Substitutions in an antibody Fv against ribosomal protein uL23

The target is large ribosomal subunit protein uL23 from Alphaproteobacteria: MKKLSAYDVIVSPVITEKATLVSEANQIIFNVAPRATKTEIKAAVEQLFKVKVTAVNTLVRKGKLKTFRGRRALQSDTKKAIVTLAEGQHIDISTGL

The starting binder is an antibody Fv: VH: EVQLVQSGAEVKKPGASVKVSCKASGYSFTKGIFHWVRQAPGQGLEWIGGINVLFGYTFYRRKFQGRVTMTADTSTSTVYMELSSLRSEDTAVYYCAREGYETHDAFAYWGQGTLVTVSS VL: DVQVTQSPSSLSASVGDRVTITCRSSQSIDPNFPSNSLSWYLHKPGKAPQLLIYEISNRASGVPDRFSGSGSGTDFTLTISSLQPEDFATYYCQQSYGRSVTFGQGTKVEIK

In silico complex, binder last:
């Protein structure tokens, strides 16, 4: 079975004013693949950003049925990960904000 | 197949800056971590720093912090390294390299090297 | 920073010889931590370095079977079982540890 690559596990950073508050706790938030485990998320962040991760917390939002042009489709689940970095380590992701 | 082609040799005076380019061909340019490594005459390989293209995230060896800037241009699939405040000790061949998908932290792909000569 | 020391600094050998190069790191390798690894490269004058071994013992694509890597903890070895004419080069080990990458000083393998 093919494993998800680190780039498949970590989709994008979450950049909001609320996400800035968690940076004081040495944390960063990512949108991640819905099927990604905490272990996979930890490994992916460590691989992509060359940091040590001490904790991962995830939030899952279940997909809802949507109707488009008279057809019903189930939207996919979404998942966010709150990743805690080891003391003294940072990920400074600048997206032009 | 990933191929890395670097810009041509440069001759600079002390105090100037140099910007070396590294054009990547092959898929997944944005899903790559590129590194810069130099070799001064008679010396071994010296790592300078790296860039995660997808996130624009850079990490530099402390020795070069403040003098080096690494950037990427996704529209041309090119990474750059700019080294400022050049000294004669910066005379070296500068290589770009890319991590392999299966090799993780090891540099599977290398450019041909760019000679930068700093002379007064 | 991680310090990496290679031994020997140079050696002379003949085609067909078995060659062993060692690399000692100040930081122990944990193969389950993806940003903590050791690799080996070959470098010839006028050419780009070439990856030989990654993650201690894995041969890179296209690298002949005569190259092997081994080791654990802080001590690592590159072995060339039967030296070929194209193997005369300088060899480097590299340790990656987080955002720190360190090359050994190099081992020059010369023809006797």
């Amino acid at each position: 079975m093919k494993k998800l690559s680190a780039y498949d596990v970590i989709v994008s950073p979450v950049i909001t004013e609320k996400a800035t508050l968690v940076s004081e706790a040495n944390q960063i938030i990512f949108n991640v693949a819905p099927r990604a485990t905490k272990t996979e998320i930890k490994a992916a962040v460590e691989q992509l950003f060359k940091v040590k991760v001490t904790a991962v917390n995830t939030l899952v939002r279940k997909g809802k049925l949507k109707t488009f042009r008279g057809r019903r489709a189930l939207q996919s689940d979404t998942k966010k990960a709150i990743v805690t970095l080891a003391e003294g380590q940072h990920i400074d992701i600048s997206t032009g904000l | 197949e990933v191929q890395l082609v670097q810009s041509g040799a440069e001759v600079k005076k002390p105090g100037a800056s140099v910007k070396v380019s590294c054009k990547a061909s092959g898929y997944s340019f944005t899903k790559g971590i590129f590194h810069w490594v130099r070799q001064a005459p008679g010396q071994g390989l010296e790592w300078i720093g790296g860039i995660n293209v997808l996130f624009g995230y850079t990490f530099y060896r402390r020795k070069f912090q403040g003098r080096v800037t690494m950037t990427a241009d996704t529209s041309t699939s090119t990474v750059y390294m700019e080294l400022s405040s050049l000294r004669s000790e910066d005379t070296a061949v500068y290589y770009c390299a890319r991590e392999g998908y299966e090799t993780h932290d090891a540099f599977a792909y290398w450019g041909q090297g760019t000679l930068v000569t700093v002379s007064s | 920073d991680v310090q990496v020391t290679q031994s020997p600094s140079s050696l002379s050998a003949s085609v067909g010889d078995r060659v062993t190069i060692t690399c000692r790191s100040s930081q122990s390798i944990d193969p389950n931590f993806p940003s903590n690894s050791l690799s080996w490269y070959l470098h010839k004058p006028g050419k780009a370095p070439q990856l030989l071994i990654y993650e201690i013992s894995n041969r890179a694509s296209g690298v002949p079977d005569r190259f092997s890597g081994s080791g654990s903890g802080t001590d690592f070895t590159l072995t060339i079982s039967s030296l070929q004419p194209e193997d005369f080069a300088t060899y480097y080990c590299q340790q990656s540890y987080g955002r720190s990458v360190t090359f050994g000083q190099g081992t020059k393998v010369e023809i006797k």

Numbering is sequential along each chain. Binder residues are marked HC (heavy chain) or LC (light chain), and unmarked residues belong to the target. All structures and binding changes here are computed predictions, not experimental observations.

The site joins two helical stretches, Ala6 to Asp8 and Glu46 to Phe49, with nearby strand and loop residues. In the starting model, the second HC loop covers a hydrophobic patch that includes Tyr7, Pro13, Leu48, Phe49 and Ile91. Beside it, Lys50 forms salt bridges with HC Glu99 and HC Asp105, while the first LC loop lies along Glu46, Gln47 and Lys52. Each mutant is built on and compared with the parent sequence, meaning the best design so far.

The first mutant has phenylalanine in place of HC Tyr57, whose ring rests against Phe49 and Ile91. The substitution is predicted to strengthen binding and enters the parent sequence. The new ring stays against Phe49 and adds no contact, so the contacts do not explain the gain. Possibly the hydroxyl is a burden in these nonpolar surroundings.

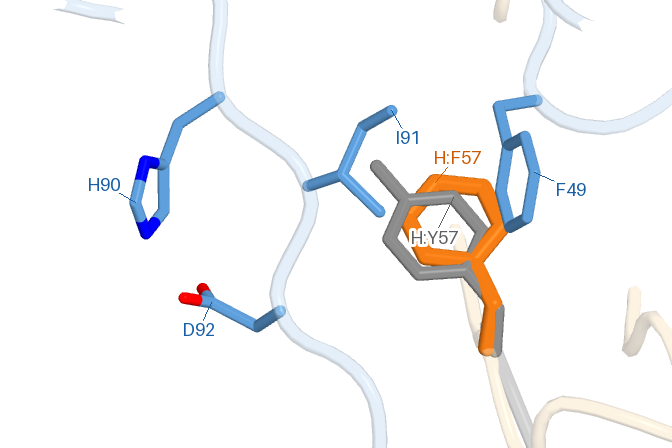
Phenylalanine (orange) in place of HC Tyr57 (gray), with target residues Phe49, His90, Ile91 and Asp92 in blue. Dashes in these pictures mark polar contacts in a single prediction; some don't hold up in repeat predictions, and the text doesn't count them.

Next come methionine in place of HC Phe55 and leucine in place of LC Arg99. The phenylalanine covers Ile10, Pro13 and Phe49, while the arginine lies against Lys50 and hydrogen bonds to the backbone of Phe49 and His90. Together they are predicted to weaken binding greatly, and both are dropped. Neither new side chain can be placed reliably. Losing both a broad ring and a hydrogen bond donor is a plausible cause, but their shares cannot be separated.

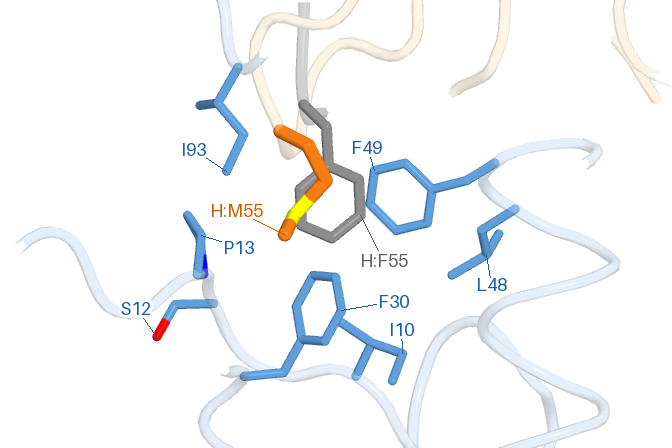
Methionine in place of HC Phe55, with target residues including Ile10, Pro13 and Phe49.

Isoleucine goes in place of HC Lys31, which leans on Tyr7 and forms a salt bridge with Asp8. Binding is predicted to weaken, so the lysine stays. Isoleucine still meets Tyr7 but cannot pair with Asp8, and HC Ile33 loses its contact with Leu48. The positive charge probably supplies something that hydrophobic contact cannot replace.

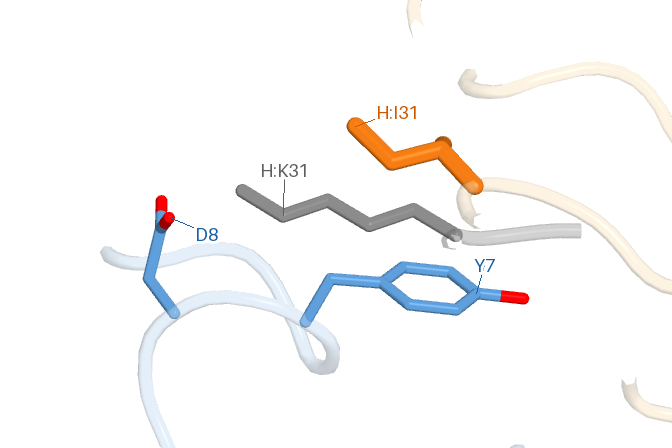
Isoleucine in place of HC Lys31, beside Tyr7 and Asp8.

Another mutant carries tryptophan in place of LC Arg99, the hydrogen bond donor to the Phe49 and His90 backbone. It is predicted to weaken binding and is set aside. Tryptophan keeps the Phe49 bond and the Lys50 contact but misses His90. Elsewhere, HC Lys31 loses its salt bridge, and HC Phe57 and HC Phe59 come away from Phe49 and Lys50, respectively. New contacts, including a salt bridge from LC Asp30 to Lys52, apparently do not compensate. The rigid indole may unsettle the fit of the whole interface.

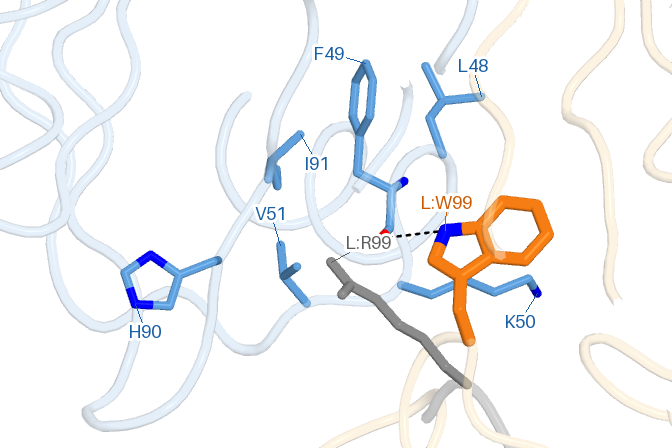
Tryptophan in place of LC Arg99, with target residues including Phe49, Lys50 and His90.

Tryptophan in place of HC Gly56 is then combined with leucine in place of LC Arg99. The glycine only grazes Leu97, while the arginine holds the Phe49 and His90 backbone. This pair is predicted to weaken binding and is not kept. Tryptophan reaches Gly96, and leucine sits against Lys50 with a hydrogen bond between their backbones. Loss of the arginine's bonds is a likely cost, although replacing a flexible glycine could also strain the HC loop.

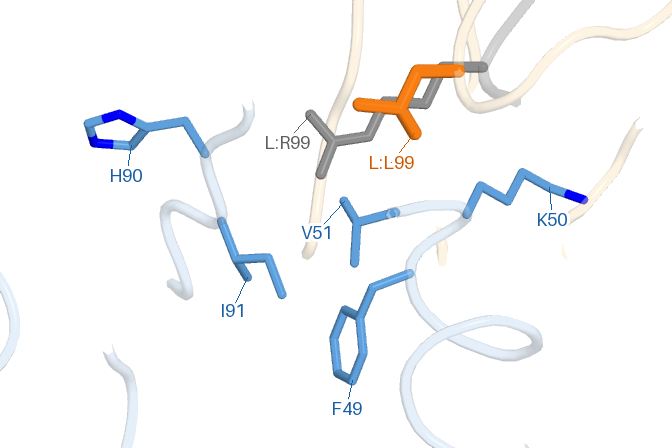
Leucine in place of LC Arg99, with target residues including Phe49, Lys50 and His90.

The next substitution is leucine in place of HC Asn52, which hydrogen bonds to the Leu48 backbone. It is predicted to strengthen binding and joins the parent sequence. Leucine nestles among Tyr7, Leu48 and Phe49, and HC Phe55 gains contact with Val11. Filling this hydrophobic hollow seems to be worth more than the polar bond given up.

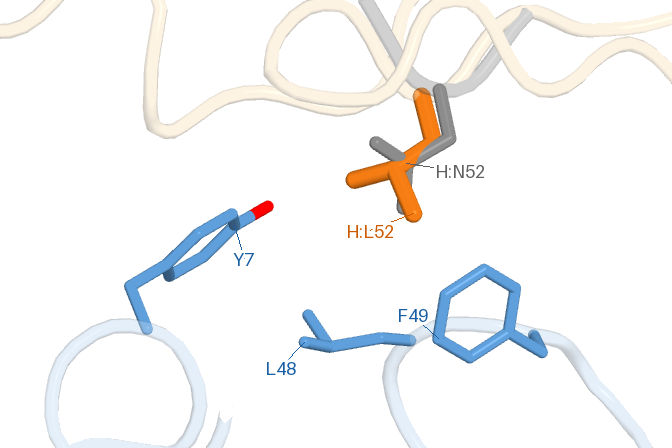
Leucine in place of HC Asn52, among Tyr7, Leu48 and Phe49.

A double mutant puts valine in place of HC Ile33 and tyrosine in place of HC Leu52. The isoleucine lightly brushes Tyr7, Gln47, Leu48 and Lys50, and the leucine fills the hollow just described. The combination is predicted to weaken binding, leaving the parent sequence unchanged. Valine only skims Leu48, while tyrosine keeps Leu48 and Phe49 but loses Tyr7. HC Phe55 shifts from Val11 toward Phe30 and Ser94, and the backbone of HC Gly32 loses a hydrogen bond to Tyr7. Tyrosine may be too large here, though the valine could also contribute.

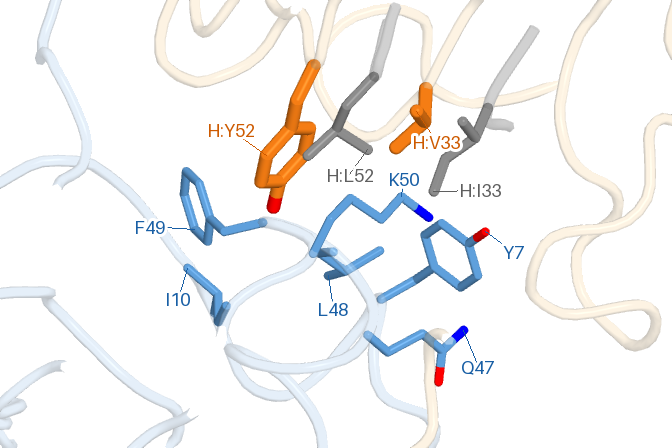
Tyrosine in place of HC Leu52 and valine in place of HC Ile33, with target residues including Tyr7, Leu48 and Phe49.

With lysine in place of LC Arg99, an amine replaces the guanidinium group bonded to the Phe49 and His90 backbone. Predicted binding is about the same, and arginine is retained. Lysine preserves the His90 bond and the Lys50 contact, though the Phe49 bond goes, as does one between HC His104 and Gln47. A long, flexible, positive side chain that reaches His90 may be what this position needs.

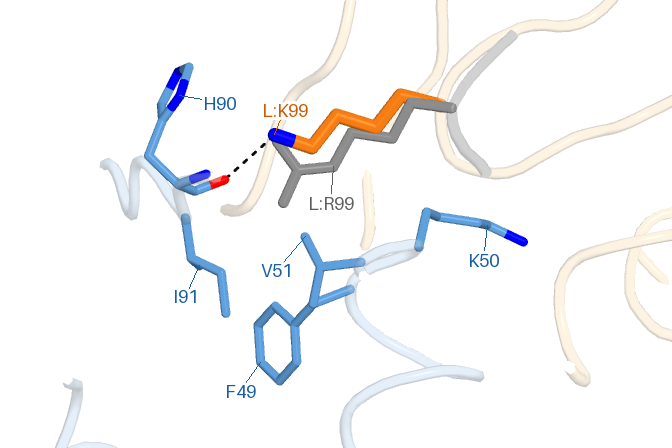
Lysine in place of LC Arg99, with target residues including Phe49, Lys50 and His90.

Glutamine is tried in place of HC Asp105, a salt bridge partner of Lys50. The model predicts little change in binding, so aspartate stays. Glutamine hydrogen bonds to the same lysine. A neutral polar partner may suffice because HC Glu99 still offers a negative charge.

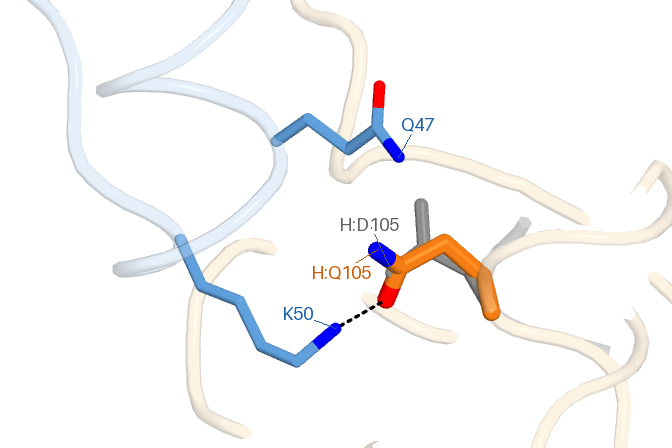
Glutamine in place of HC Asp105, near Gln47 and Lys50.

The following mutant has methionine in place of HC His104, which touches Gln47 and hydrogen bonds to it. Binding is predicted to hold steady, and the substitution is not adopted. Methionine keeps the contact without the bond, and HC Gly32 loses its backbone bond to Tyr7. Neither bond appears to be essential.

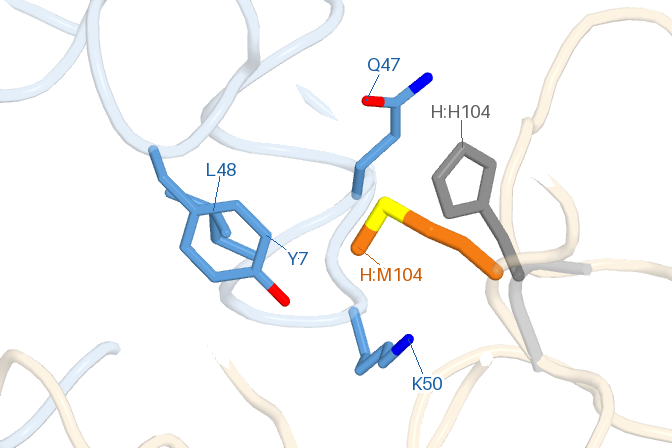
Methionine in place of HC His104, with Tyr7, Gln47, Leu48 and Lys50.

Arginine goes in place of LC Phe33, which in the current parent sequence makes only glancing contact with Lys52. Predicted binding is essentially unchanged, and phenylalanine remains. Arginine finds no lasting partner on the target, and the HC Gly32 bond to Tyr7 is again lost. This LC position probably contributes little.

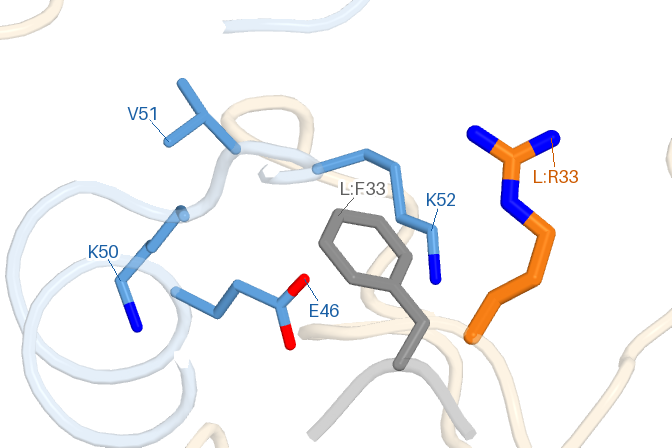
Arginine in place of LC Phe33, with Glu46, Lys50, Val51 and Lys52.

In the same loop, threonine in place of LC Phe33 is paired with histidine in place of LC Pro34. The phenylalanine skims Lys52 and the proline rests on Glu46. The pair is predicted to leave binding much as it is and is not carried forward. Threonine meets Lys52, histidine contacts Ala43 and Gln47 and hydrogen bonds with Glu46, and LC Ser35 bonds to the Val51 backbone. These additions may be offset by the cost of stripping water from polar groups or of losing the proline's rigidity.

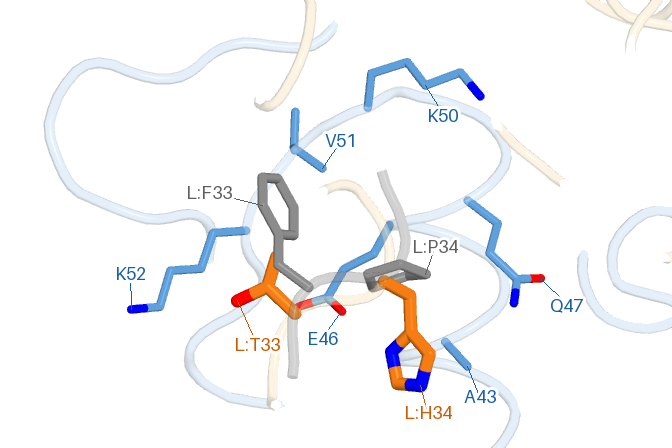
Histidine in place of LC Pro34 and threonine in place of LC Phe33, with target residues including Ala43, Glu46, Gln47 and Lys52.

Next is tryptophan in place of HC Ile33, which sits loosely among Tyr7, Gln47, Leu48 and Lys50. This is predicted to weaken binding, so isoleucine stays. Tryptophan presses against Leu48 and Lys50 and bonds to the Leu48 backbone. However, HC Lys31 loses Asp8, HC Leu52 loses Phe49, and HC Phe55 loses Val11. The large ring seems to gain its contacts by displacing more valuable ones.

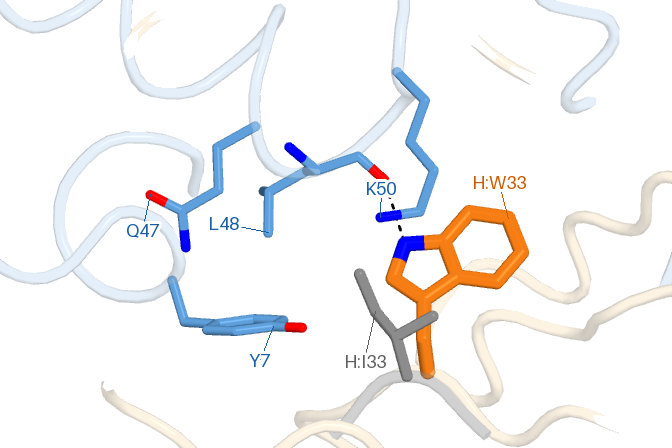
Tryptophan in place of HC Ile33, among Tyr7, Gln47, Leu48 and Lys50.

Alanine in place of LC Ser35 alters a small residue that lies against Lys50. No appreciable change in binding is predicted, and serine is kept. Alanine makes the same contact, and LC Tyr97 picks up a hydrogen bond to Lys52. The serine hydroxyl looks dispensable.

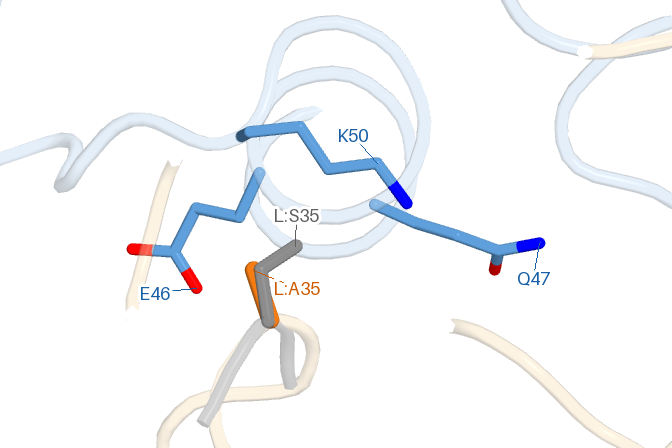
Alanine in place of LC Ser35, near Glu46, Gln47 and Lys50.

Valine is put in place of HC Leu52, which contacts Tyr7, Leu48 and Phe49. The substitution is predicted to weaken binding and is dropped. Valine scarcely reaches Tyr7 and Leu48 and misses Phe49, while the HC Gly32 bond to Tyr7 and the HC Phe55 contact with Val11 disappear. Hydrophobic character alone seems insufficient without the length to fill the hollow.

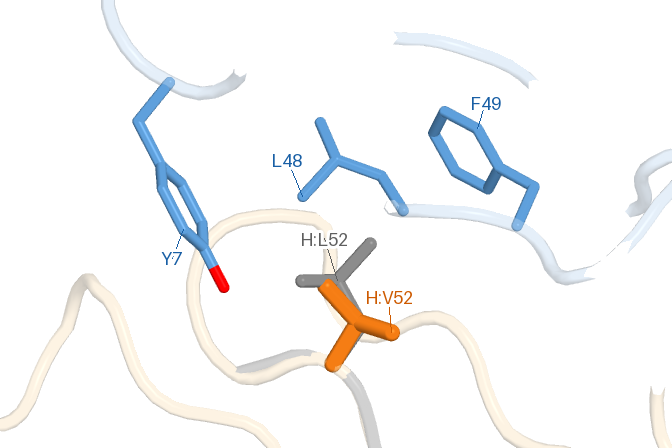
Valine in place of HC Leu52, with Tyr7, Leu48 and Phe49.

Another double mutant has glutamine in place of HC Leu54 and phenylalanine in place of HC His104. The leucine leans on Tyr7, and the histidine touches and bonds to Gln47. Binding is predicted to strengthen, and both substitutions enter the parent sequence. Glutamine hydrogen bonds to the backbone of Tyr7 and Ile10, while phenylalanine spreads across Ala6, Tyr7, Gln47 and Leu48. HC Ile33 closes on Tyr7 and HC Tyr101 engages Ser5, although the HC Gly32 bond is lost. The gain could come from satisfying exposed backbone groups, from burying more nonpolar surface, or from both, since neither substitution is tested alone.

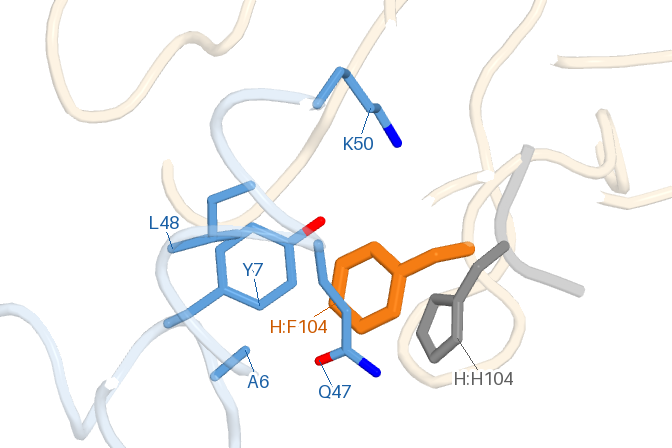
Phenylalanine in place of HC His104, with Ala6, Tyr7, Gln47, Leu48 and Lys50.

Isoleucine then goes in place of HC Tyr101, which now bonds to Ser5 and lies against Ser5 and Tyr7. Predicted binding stays roughly level, and tyrosine is retained. Isoleucine keeps only a faint contact with Tyr7, which suggests that the Ser5 interaction adds little.

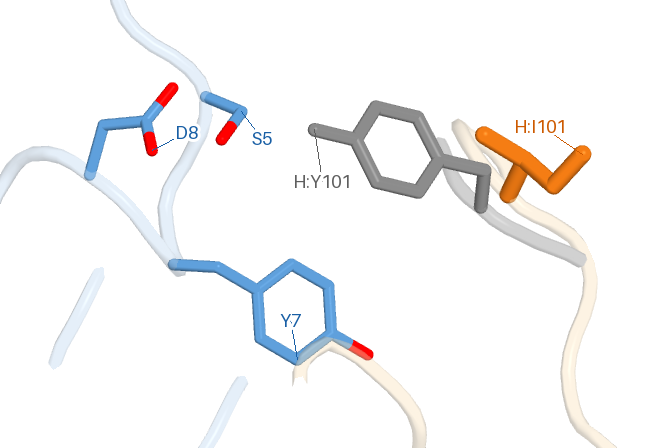
Isoleucine in place of HC Tyr101, near Ser5, Tyr7 and Asp8.

Glycine is tried in place of LC Asn32, which has no persistent contact with the target. Binding is predicted to remain about the same, so asparagine stays. Glycine only brushes Lys52, as fits a peripheral position.

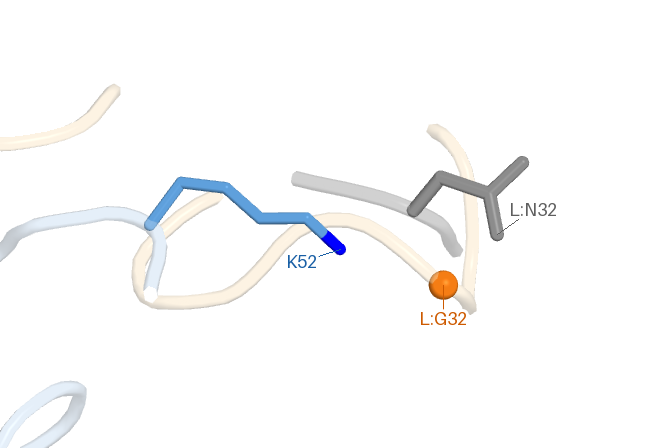
Glycine in place of LC Asn32, near Lys52.

The best design overall is the last parent sequence: VH: EVQLVQSGAEVKKPGASVKVSCKASGYSFTKGIFHWVRQAPGQGLEWIGGILVQFGFTFYRRKFQGRVTMTADTSTSTVYMELSSLRSEDTAVYYCAREGYETFDAFAYWGQGTLVTVSS VL: DVQVTQSPSSLSASVGDRVTITCRSSQSIDPNFPSNSLSWYLHKPGKAPQLLIYEISNRASGVPDRFSGSGSGTDFTLTISSLQPEDFATYYCQQSYGRSVTFGQGTKVEIK

It carries leucine in place of HC Asn52, glutamine in place of HC Leu54, and phenylalanine in place of both HC Tyr57 and HC His104, with the LC unchanged. Together these substitutions are predicted to strengthen binding greatly over the start, and the interface is modelled with confidence.

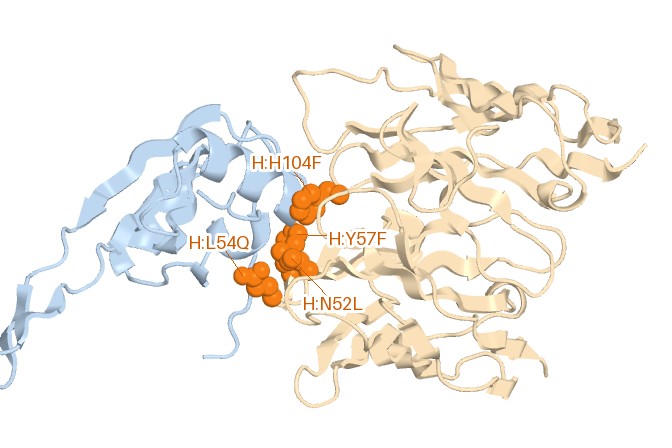
The whole final complex, with the target pale blue, the binder pale orange and the side chains that differ from the start as orange spheres.

Against this target, the predictions favor closely fitted nonpolar side chains over Tyr7, Leu48 and Phe49. That means leucine at HC 52, isoleucine at HC 33, and phenylalanines at HC 55 and HC 57, which extend the cover to Pro13 and Ile91. Phenylalanine at HC 104 and a backbone-binding glutamine at HC 54 are favored as a pair. Around this core, the preferred design has lysine at HC 31 for Asp8, arginine or lysine at LC 99 for the His90 backbone, and partners for Lys50 at HC 99 and HC 105. Both partners are acidic, though glutamine also serves at HC 105.

The predictions disfavor a short side chain at HC 52, tryptophan at HC 33 or LC 99, and trading the charge at HC 31 for a hydrophobic group. Tyrosine at HC 52, methionine at HC 55 and leucine at LC 99 are also suspect, though each appears only in double mutants. The substitutions tried at LC 32 to 35 and HC 101 make little predicted difference, and extra contacts are no assurance of a gain, especially when they displace those at the core.